Interviewer: This site on NADH-quinone oxidoreductase subunit C, from Actinomycetota, mixes hydrophobic patches with acidic and basic side chains. How does a binder cover the greasy parts without burying a charge that has no partner?

The target sequence is: MIAALEPVAERFPEVVWEDSHGQRVARVPNAQWYDFAAAVKEAGFELLSDITAVDWYRSRAERFEVVANLTSISIPARLRIITTAGGENPTVASLVPLWPGANFPEREVYDMFGISFDGHPDMTRILMPDDWEGHPLRKDFGVGSVPVQFKSSPKAV

The starting design, a 64-residue minibinder, is: MSFYEELAYLVLESRMKFYGLKYKELEKYDLTIEEGKEKGQSVYYVTLEDSYGNILIEKNLYFN

The two are predicted to dock like this:
């Protein structure tokens, strides 16, 4: 355990700590996501590099995992924090108030998976057209029947 | 290019724009897109590095 995270771990006894692929991981109950993330930032994790999601459709009781990749330059260290979301309107607290860099990654996740970020200042689509139906990274998305028309060209030069 | 590869490039272009990087200058960077699996989930590992080896963009895109 990284010494700076020991007080955070004591404050949040329901959080499960593990190592995966050489990286420290904290699995956080949905209701504690924002407060835990705030405590981790205060412990010296000043950078958020990404937020992504995984769809566990029919494999788990909670359908989605939401992953934030955090970095401390000063310790140094990396930390992956993970929570779950499910139900008809899967929702996770927005981390934009803690790291402004969460803005676009949260919109990407909403666009691709349909996971809402409560408190996000602009929860609108950024990749798919505004009138696009569905979320293309969901496992039950019908890829073969979808007209492919993106807001911008995906091709590399 | 597959549907999921197109999405990976779309995400890359969006991130470059957010960071003030010009997508039309993509060839100036070292782009890596590797397909892998994590706990049975397909994933693209997207990494964009400058000529000094600094990682500018790092994105895992999990898909079916």
């Amino acid at each position: 355990m990284i010494a700076a995270l020991e007080p955070v771990a004591e404050r949040f006894p329901e959080v499960v700590w593990e190592d995966s692929h050489g990286q420290r991981v904290a699995r956080v109950p949905n209701a504690q996501w924002y407060d835990f993330a705030a405590a981790v930032k205060e412990a010296g994790f000043e950078l958020l590099s990404d937020i992504t999601a995984v769809d566990w459709y029919r494999s788990r009781a909670e359908r989605f995992e939401v992953v934030a990749n955090l970095t401390s330059i000063s310790i140094p260290a990396r930390l992956r924090i993970i929570t779950t979301a499910g139900g008809e309107n899967p929702t996770v607290a927005s981390l934009v108030p803690l790291w402004p860099g969460a803005n676009f990654p949260e919109r990407e996740v909403y666009d691709m998976f349909g996971i809402s970020f409560d408190g996000h200042p602009d929860m609108t689509r950024i990749l798919m057209p505004d009138d696009w139906e569905g979320h293309p990274l969901r496992k039950d998305f019908g890829v073969g029947s979808v007209p492919v028309q993106f807001k911008s060209s995906p091709k590399a030069v | 290019m597959s549907f999921y590869e197109e999405l990976a490039y779309l995400v890359l272009e969006s991130r470059m724009k957010f960071y003030g990087l010009k997508y039309k200058e993509l060839e100036k960077y070292d782009l890596t897109i590797e397909e892998g699996k994590e706990k049975g989930q397909s994933v693209y590992y997207v990494t964009l590095e400058d000529s000094y080896g600094n990682i500018l963009i790092e994105k895992n895109l999990y898909f079916n």

Designer: We can compare substitutions in the binder, judging each design against the best so far. The structures and outcomes are all computed, not measured.

Interviewer: What happens with Arg15 to Glu, Tyr23 to Gln and Leu61 to Phe?

Designer: Computed binding goes down, and the binder has no reliable placement. Arg15, in the binder's helix, forms salt bridges with the target's Asp50 and Glu108, which would probably repel a glutamate. The other substitutions may contribute too.

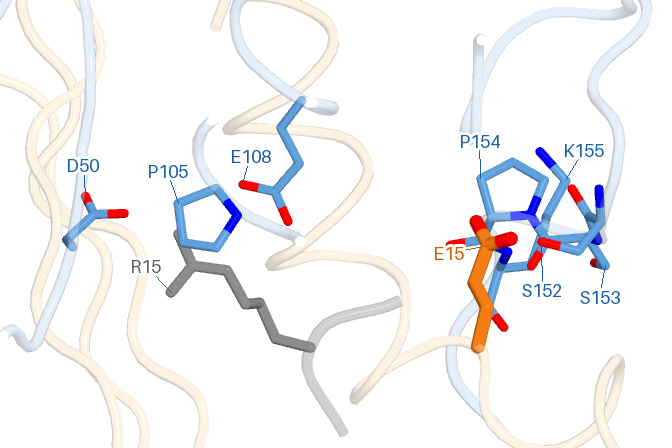
Arg15 to Glu is overlaid on the earlier pose, with the old side chain gray, the new one orange and target residues, including Asp50 and Glu108, blue. The close-ups each come from a single predicted structure, whose polar contacts are dashed; the text counts only contacts that most of the models share.

Interviewer: Back on the starting design, what about Lys39 to Glu with Gln41 to Lys?

Designer: The modelled interface improves, and both are carried forward. The binder's loop residue Lys39 sits near the target's Arg27 and Arg60, and glutamate turns that repulsion into salt bridges, despite nearby target Glu65. This plausibly outweighs the change in the second strand, where Lys41 trades a hydrogen bond to target Lys139 for a like-charge encounter, but neither substitution is isolated.

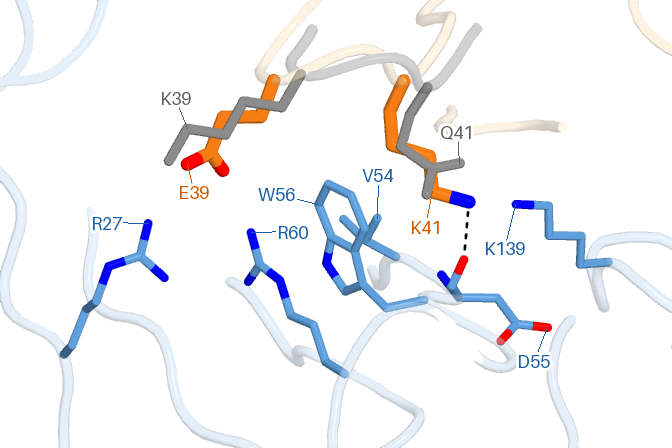
Lys39 to Glu and Gln41 to Lys appear with target Arg27, Trp56, Arg60 and Lys139.

Interviewer: And Leu26 to Phe alone?

Designer: It is predicted to diminish binding sharply. Leu26 lies in a binder loop and only grazes target Val157. The variant's position is uncertain, and the contacts do not explain so large a loss.

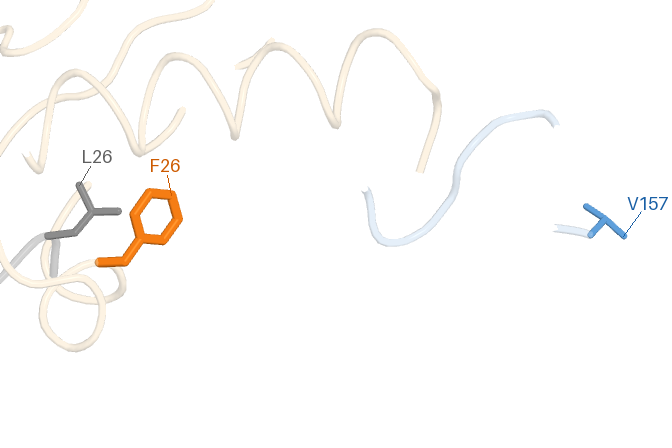
Leu26 to Phe is shown beside target Val157.

Interviewer: How do Phe3 to Gln and Lys41 to Glu fare?

Designer: The modelled interaction gets much weaker, with no dependable bound structure. The binder's helical Phe3 nestles among hydrophobic target residues, including Pro136 and Phe150, where a polar amide probably fits poorly. Glu41 might also disturb packing against target Val54 and Trp56.

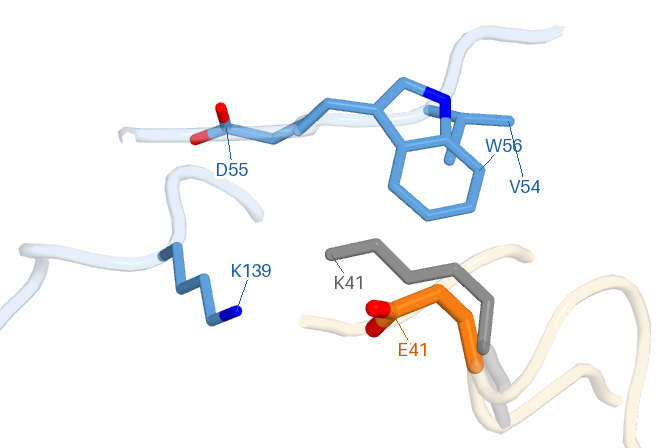
Lys41 to Glu is overlaid on the earlier pose near target Val54, Trp56 and Lys139.

Interviewer: What about Arg15 to Asn, Leu26 to Val and Glu38 to His?

Designer: Computed binding drops steeply, and the complex is poorly defined. Asparagine is short and neutral, so it cannot replace the salt bridges to target Asp50 and Glu108. Histidine would also forfeit the bridge from Glu38, in the binder's first strand, to target Arg80. Each substitution's share is unknown.

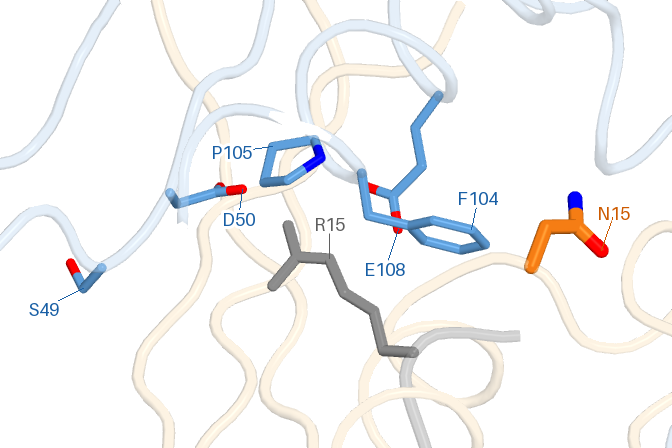
Arg15 to Asn is superimposed on the earlier pose beside target Asp50 and Glu108.

Interviewer: Suppose we take Tyr4 to Glu, Leu7 to His and Tyr62 to Val.

Designer: That is expected to reduce affinity greatly, and no clear binding mode emerges. The binder's Tyr4 and Leu7 both rest on target Leu137, while its Tyr62 covers target Thr52 and Val54 and hydrogen-bonds to Arg80. A more polar helix face and a smaller strand residue probably undermine both patches.

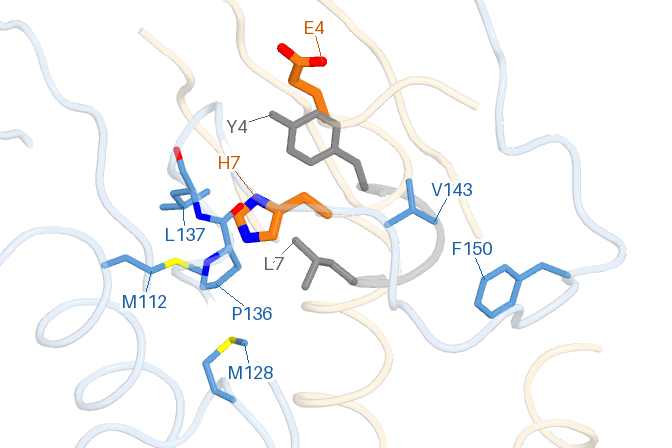
Tyr4 to Glu and Leu7 to His appear with target Pro136, Leu137 and Phe150.

Interviewer: And Arg15 to Tyr, Tyr23 to Lys and Lys59 to Met?

Designer: The modelled interface deteriorates badly, leaving the new contacts uncertain. The binder's Arg15 and Lys59 both pair with target Asp50 and Glu108, so neutral replacements likely strand those acids. The hydrogen bond from binder Tyr23 to the backbone of target Lys155 is also at risk.

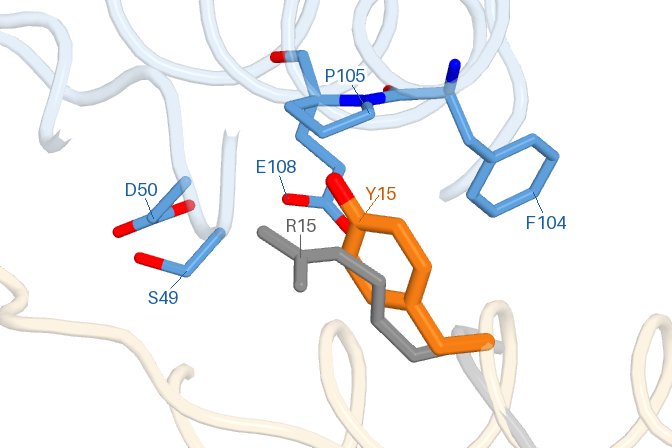
Arg15 to Tyr is laid over the earlier pose near target Asp50, Phe104 and Glu108.

Interviewer: What does Arg15 to Lys do by itself?

Designer: Computed binding goes down heavily, and the binder cannot be placed with confidence. Positive charge alone seems insufficient. Arginine's longer reach and broad guanidinium group probably let it engage target Asp50 and Glu108 together.

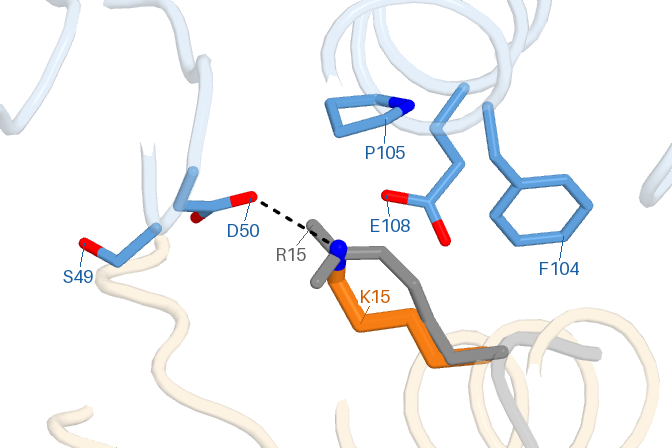
Arg15 to Lys is shown with target Ser49, Asp50 and Glu108.

Interviewer: How about Glu38 to His with Tyr62 to Asp?

Designer: The pair is predicted to diminish binding severely, with no settled arrangement of the chains. Both original binder residues engage target Arg80. Histidine lacks the negative charge, and aspartate probably cannot cover target Thr52 and Val54 as the ring does. Either could be responsible.

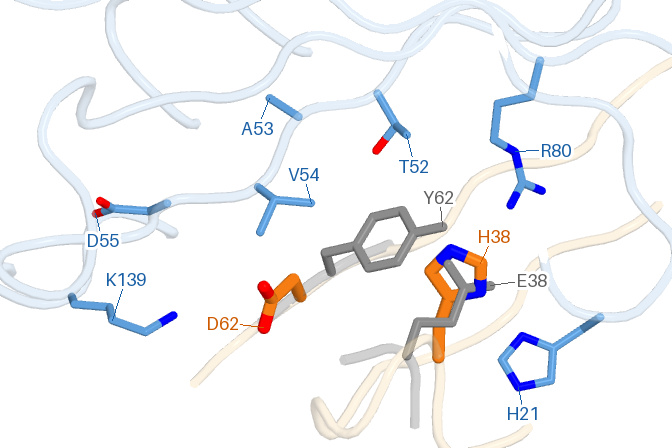
Glu38 to His and Tyr62 to Asp appear with target His21, Thr52, Val54 and Arg80.

Interviewer: What about Glu6 to Gln?

Designer: It is expected to enhance affinity, giving a new best design so far. Glu6, on the binder's helix, only brushes target Phe150 and Pro154, whereas glutamine lies against Phe150. A neutral amide is presumably easier to bury beside an aromatic ring.

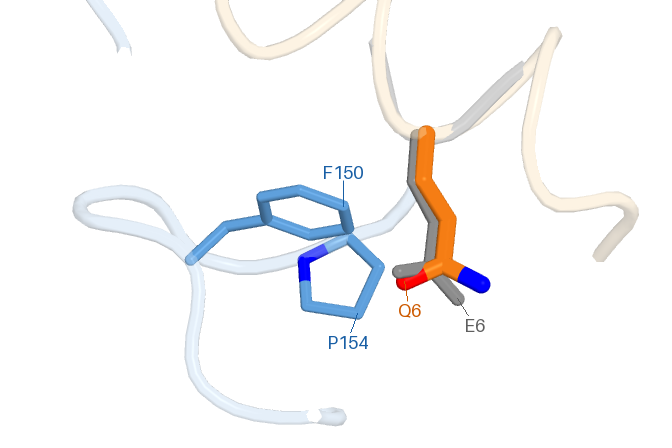
Glu6 to Gln is shown beside target Phe150 and Pro154.

Interviewer: And Glu13 to Tyr, Lys41 to Trp and Asn64 to Glu?

Designer: The modelled interaction becomes far weaker. Beforehand, binder Glu13 touches target Ser152, and the terminal Asn64 skims target Lys139. Tryptophan may crowd the spot beside target Val54 and Trp56, but without a trustworthy structure the cause stays open.

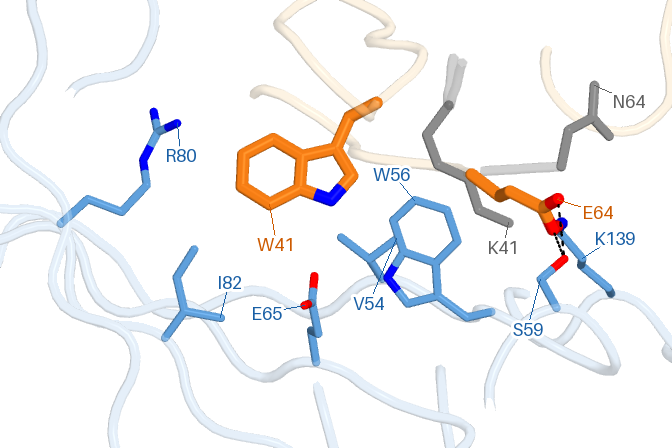
Lys41 to Trp and Asn64 to Glu appear with target Val54, Trp56 and Lys139.

Interviewer: What comes of Tyr4 to Phe, Lys41 to Gln and Phe63 to Tyr?

Designer: Computed binding goes up, and all three are kept. Binder Gln41 regains its hydrogen bond to target Lys139 and removes the like charge, a plausible contributor. Phe4 still rests on target Leu137, which binder residue 63 hardly reaches in either form. Packing shifts elsewhere too, so the credit cannot be assigned.

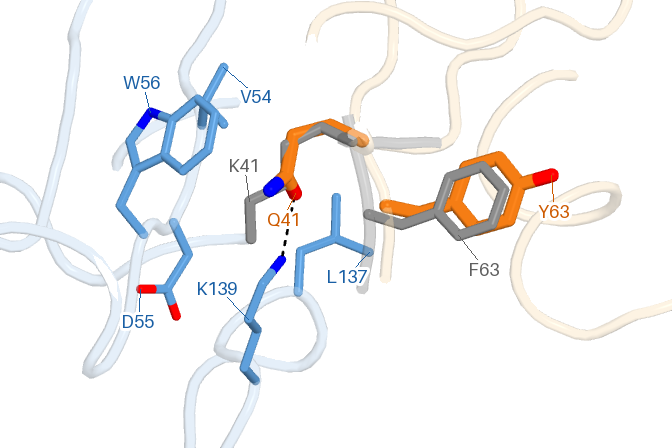
Lys41 to Gln and Phe63 to Tyr are shown with target Trp56, Leu137 and Lys139.

Interviewer: How do Phe4 to Tyr, Ser14 to Asn and Asn64 to Asp compare?

Designer: Computed binding is essentially unchanged, so the best design so far stands. Ser14, on the binder's helix, makes only glancing contact, while asparagine hydrogen-bonds to the backbone of target Ile126. The other two positions keep their contacts. An added hydrogen bond need not bring a net gain.

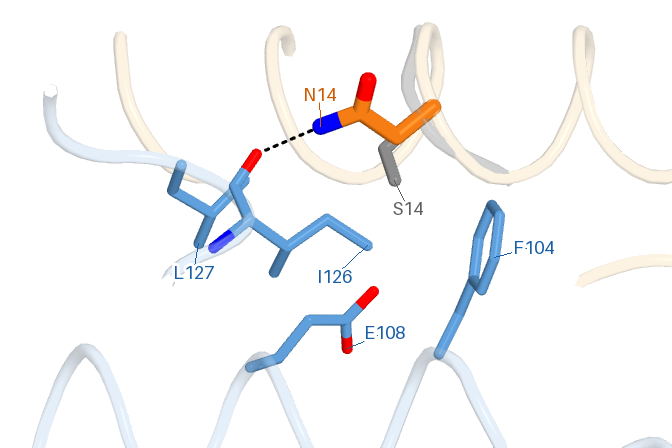
Ser14 to Asn appears with target Phe104, Glu108, Ile126 and Leu127.

Interviewer: And Ser14 to Trp?

Designer: The modelled interface deteriorates greatly. Tryptophan reaches target Ile126, Leu127, Ser153 and Pro154, but the binder's Val11, Glu13 and Phe18 lose contacts with target Glu108, Ser152 and Gly101, respectively. The bulky ring may gain its contacts by unseating its neighbours.

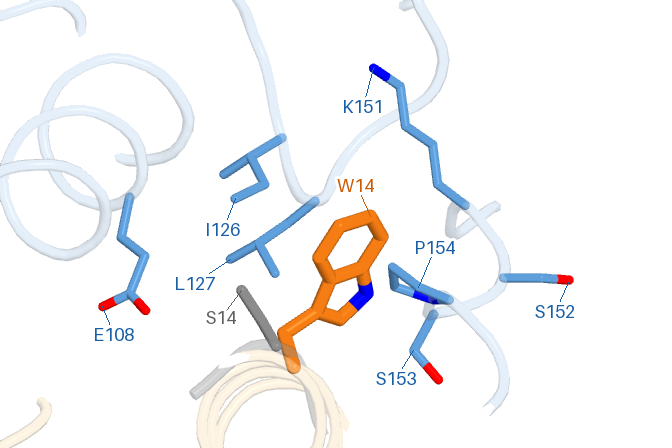
Ser14 to Trp is shown among target Ile126, Leu127, Ser153 and Pro154.

Interviewer: What about Phe4 to Tyr, Glu13 to Lys and Ser14 to Asn?

Designer: Together they are predicted to boost binding, and they are carried forward. The binder's Asn14 and Leu10 now lie against target Leu127, and its Tyr4 stays on target Leu137. Lys13 loses glutamate's hydrogen bond to target Ser152 and finds no lasting partner. Tyr4 and Asn14 bring no gain in the design with Asp64, which points to Lys13 or to keeping Asn64, though the contacts do not show why.

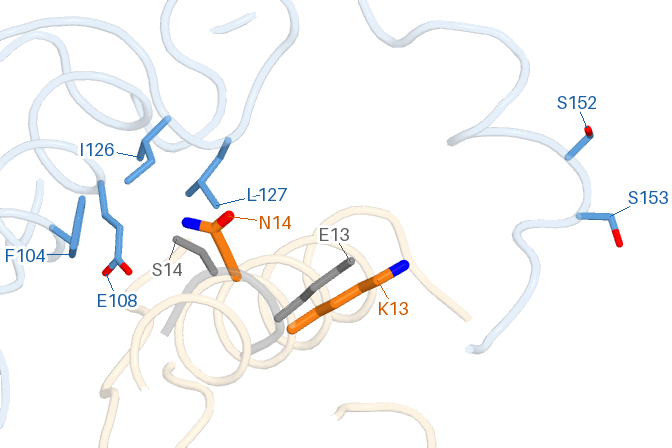
Glu13 to Lys and Ser14 to Asn appear with target Ile126, Leu127 and Ser152.

Interviewer: In this background, what does Arg15 to Lys do?

Designer: The modelled interaction again gets much weaker. Lysine keeps the salt bridge to target Asp50 but loses the one to Glu108, along with the hydrogen bond to the backbone of target Ser49. That supports the idea that arginine's shape matters as well as its charge.

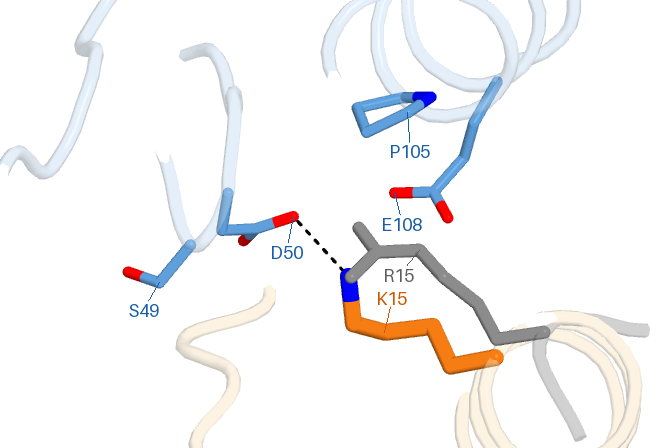
Arg15 to Lys is drawn with target Ser49, Asp50, Pro105 and Glu108.

Interviewer: And Gln41 to Asp with Asn60 to Gln?

Designer: They are expected to reduce affinity substantially. Binder Asp41 gains a salt bridge to target Lys139 but no longer covers Val54 and Trp56. Gln60, in the binder's third strand, keeps a backbone hydrogen bond to target Thr52 and loses the one to Asp50. The new charge pair apparently cannot repay the combined losses.

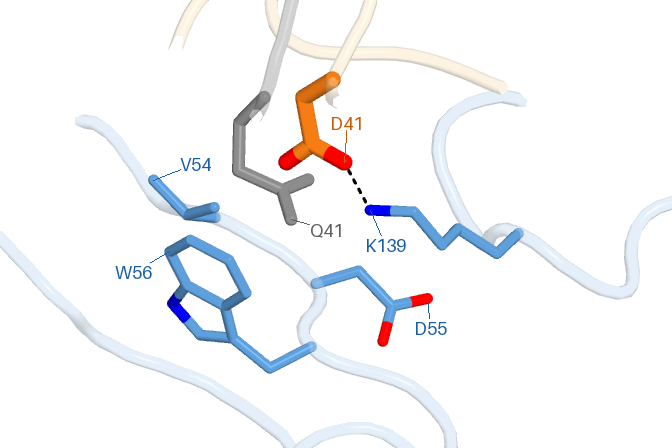
Gln41 to Asp is shown with target Val54, Trp56 and Lys139.

Interviewer: Which design ranks highest overall?

Designer: The one that differs from the start by Glu6 to Gln, Glu13 to Lys, Ser14 to Asn, Lys39 to Glu and Phe63 to Tyr. Its computed binding is far stronger than the start's, and its interface is confidently predicted.

Its sequence is: MSFYEQLAYLVLKNRMKFYGLKYKELEKYDLTIEEGKEEGQSVYYVTLEDSYGNILIEKNLYYN

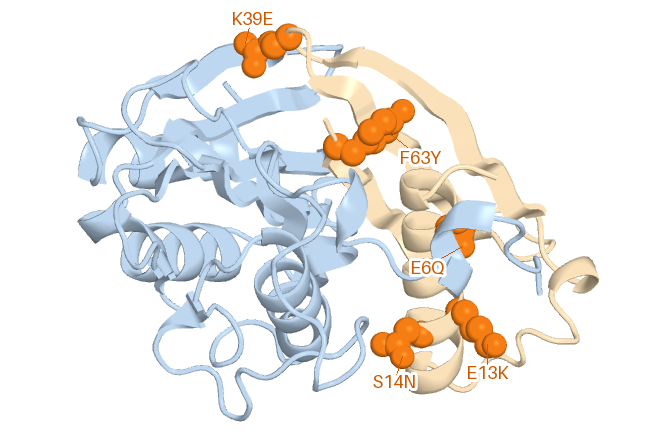
The whole complex shows the target in pale blue and the binder in pale orange, with side chains that differ from the start as orange spheres.

Interviewer: So what does this target want from a binder?

Designer: The predictions favor a helix with a hydrophobic face. The binder's Phe3, Tyr4 and Leu7 cover the target patch around Pro136, Leu137 and Phe150, its Leu10 and Val11 meet target Leu127, and its Phe18 meets target Phe104. Neutral glutamine suits binder position 6, and a modest side chain suits 14.

The clearest preference is arginine at binder position 15, joining Lys59 against target Asp50 and Glu108. Binder glutamates at 38, 39 and 58 answer target Arg80, Arg60 and Arg78. The binder's Gln41 and Tyr62 each combine packing with a hydrogen bond, while the backbone of its Asn60 bonds to the target's strand.

The predictions disfavor replacing binder Arg15, even with lysine, and putting tryptophan at 14 or phenylalanine at 26. Less certainly, because those substitutions come in groups, they disfavor making the hydrophobic face polar, shrinking Tyr62, or giving up packing at 41 for a salt bridge.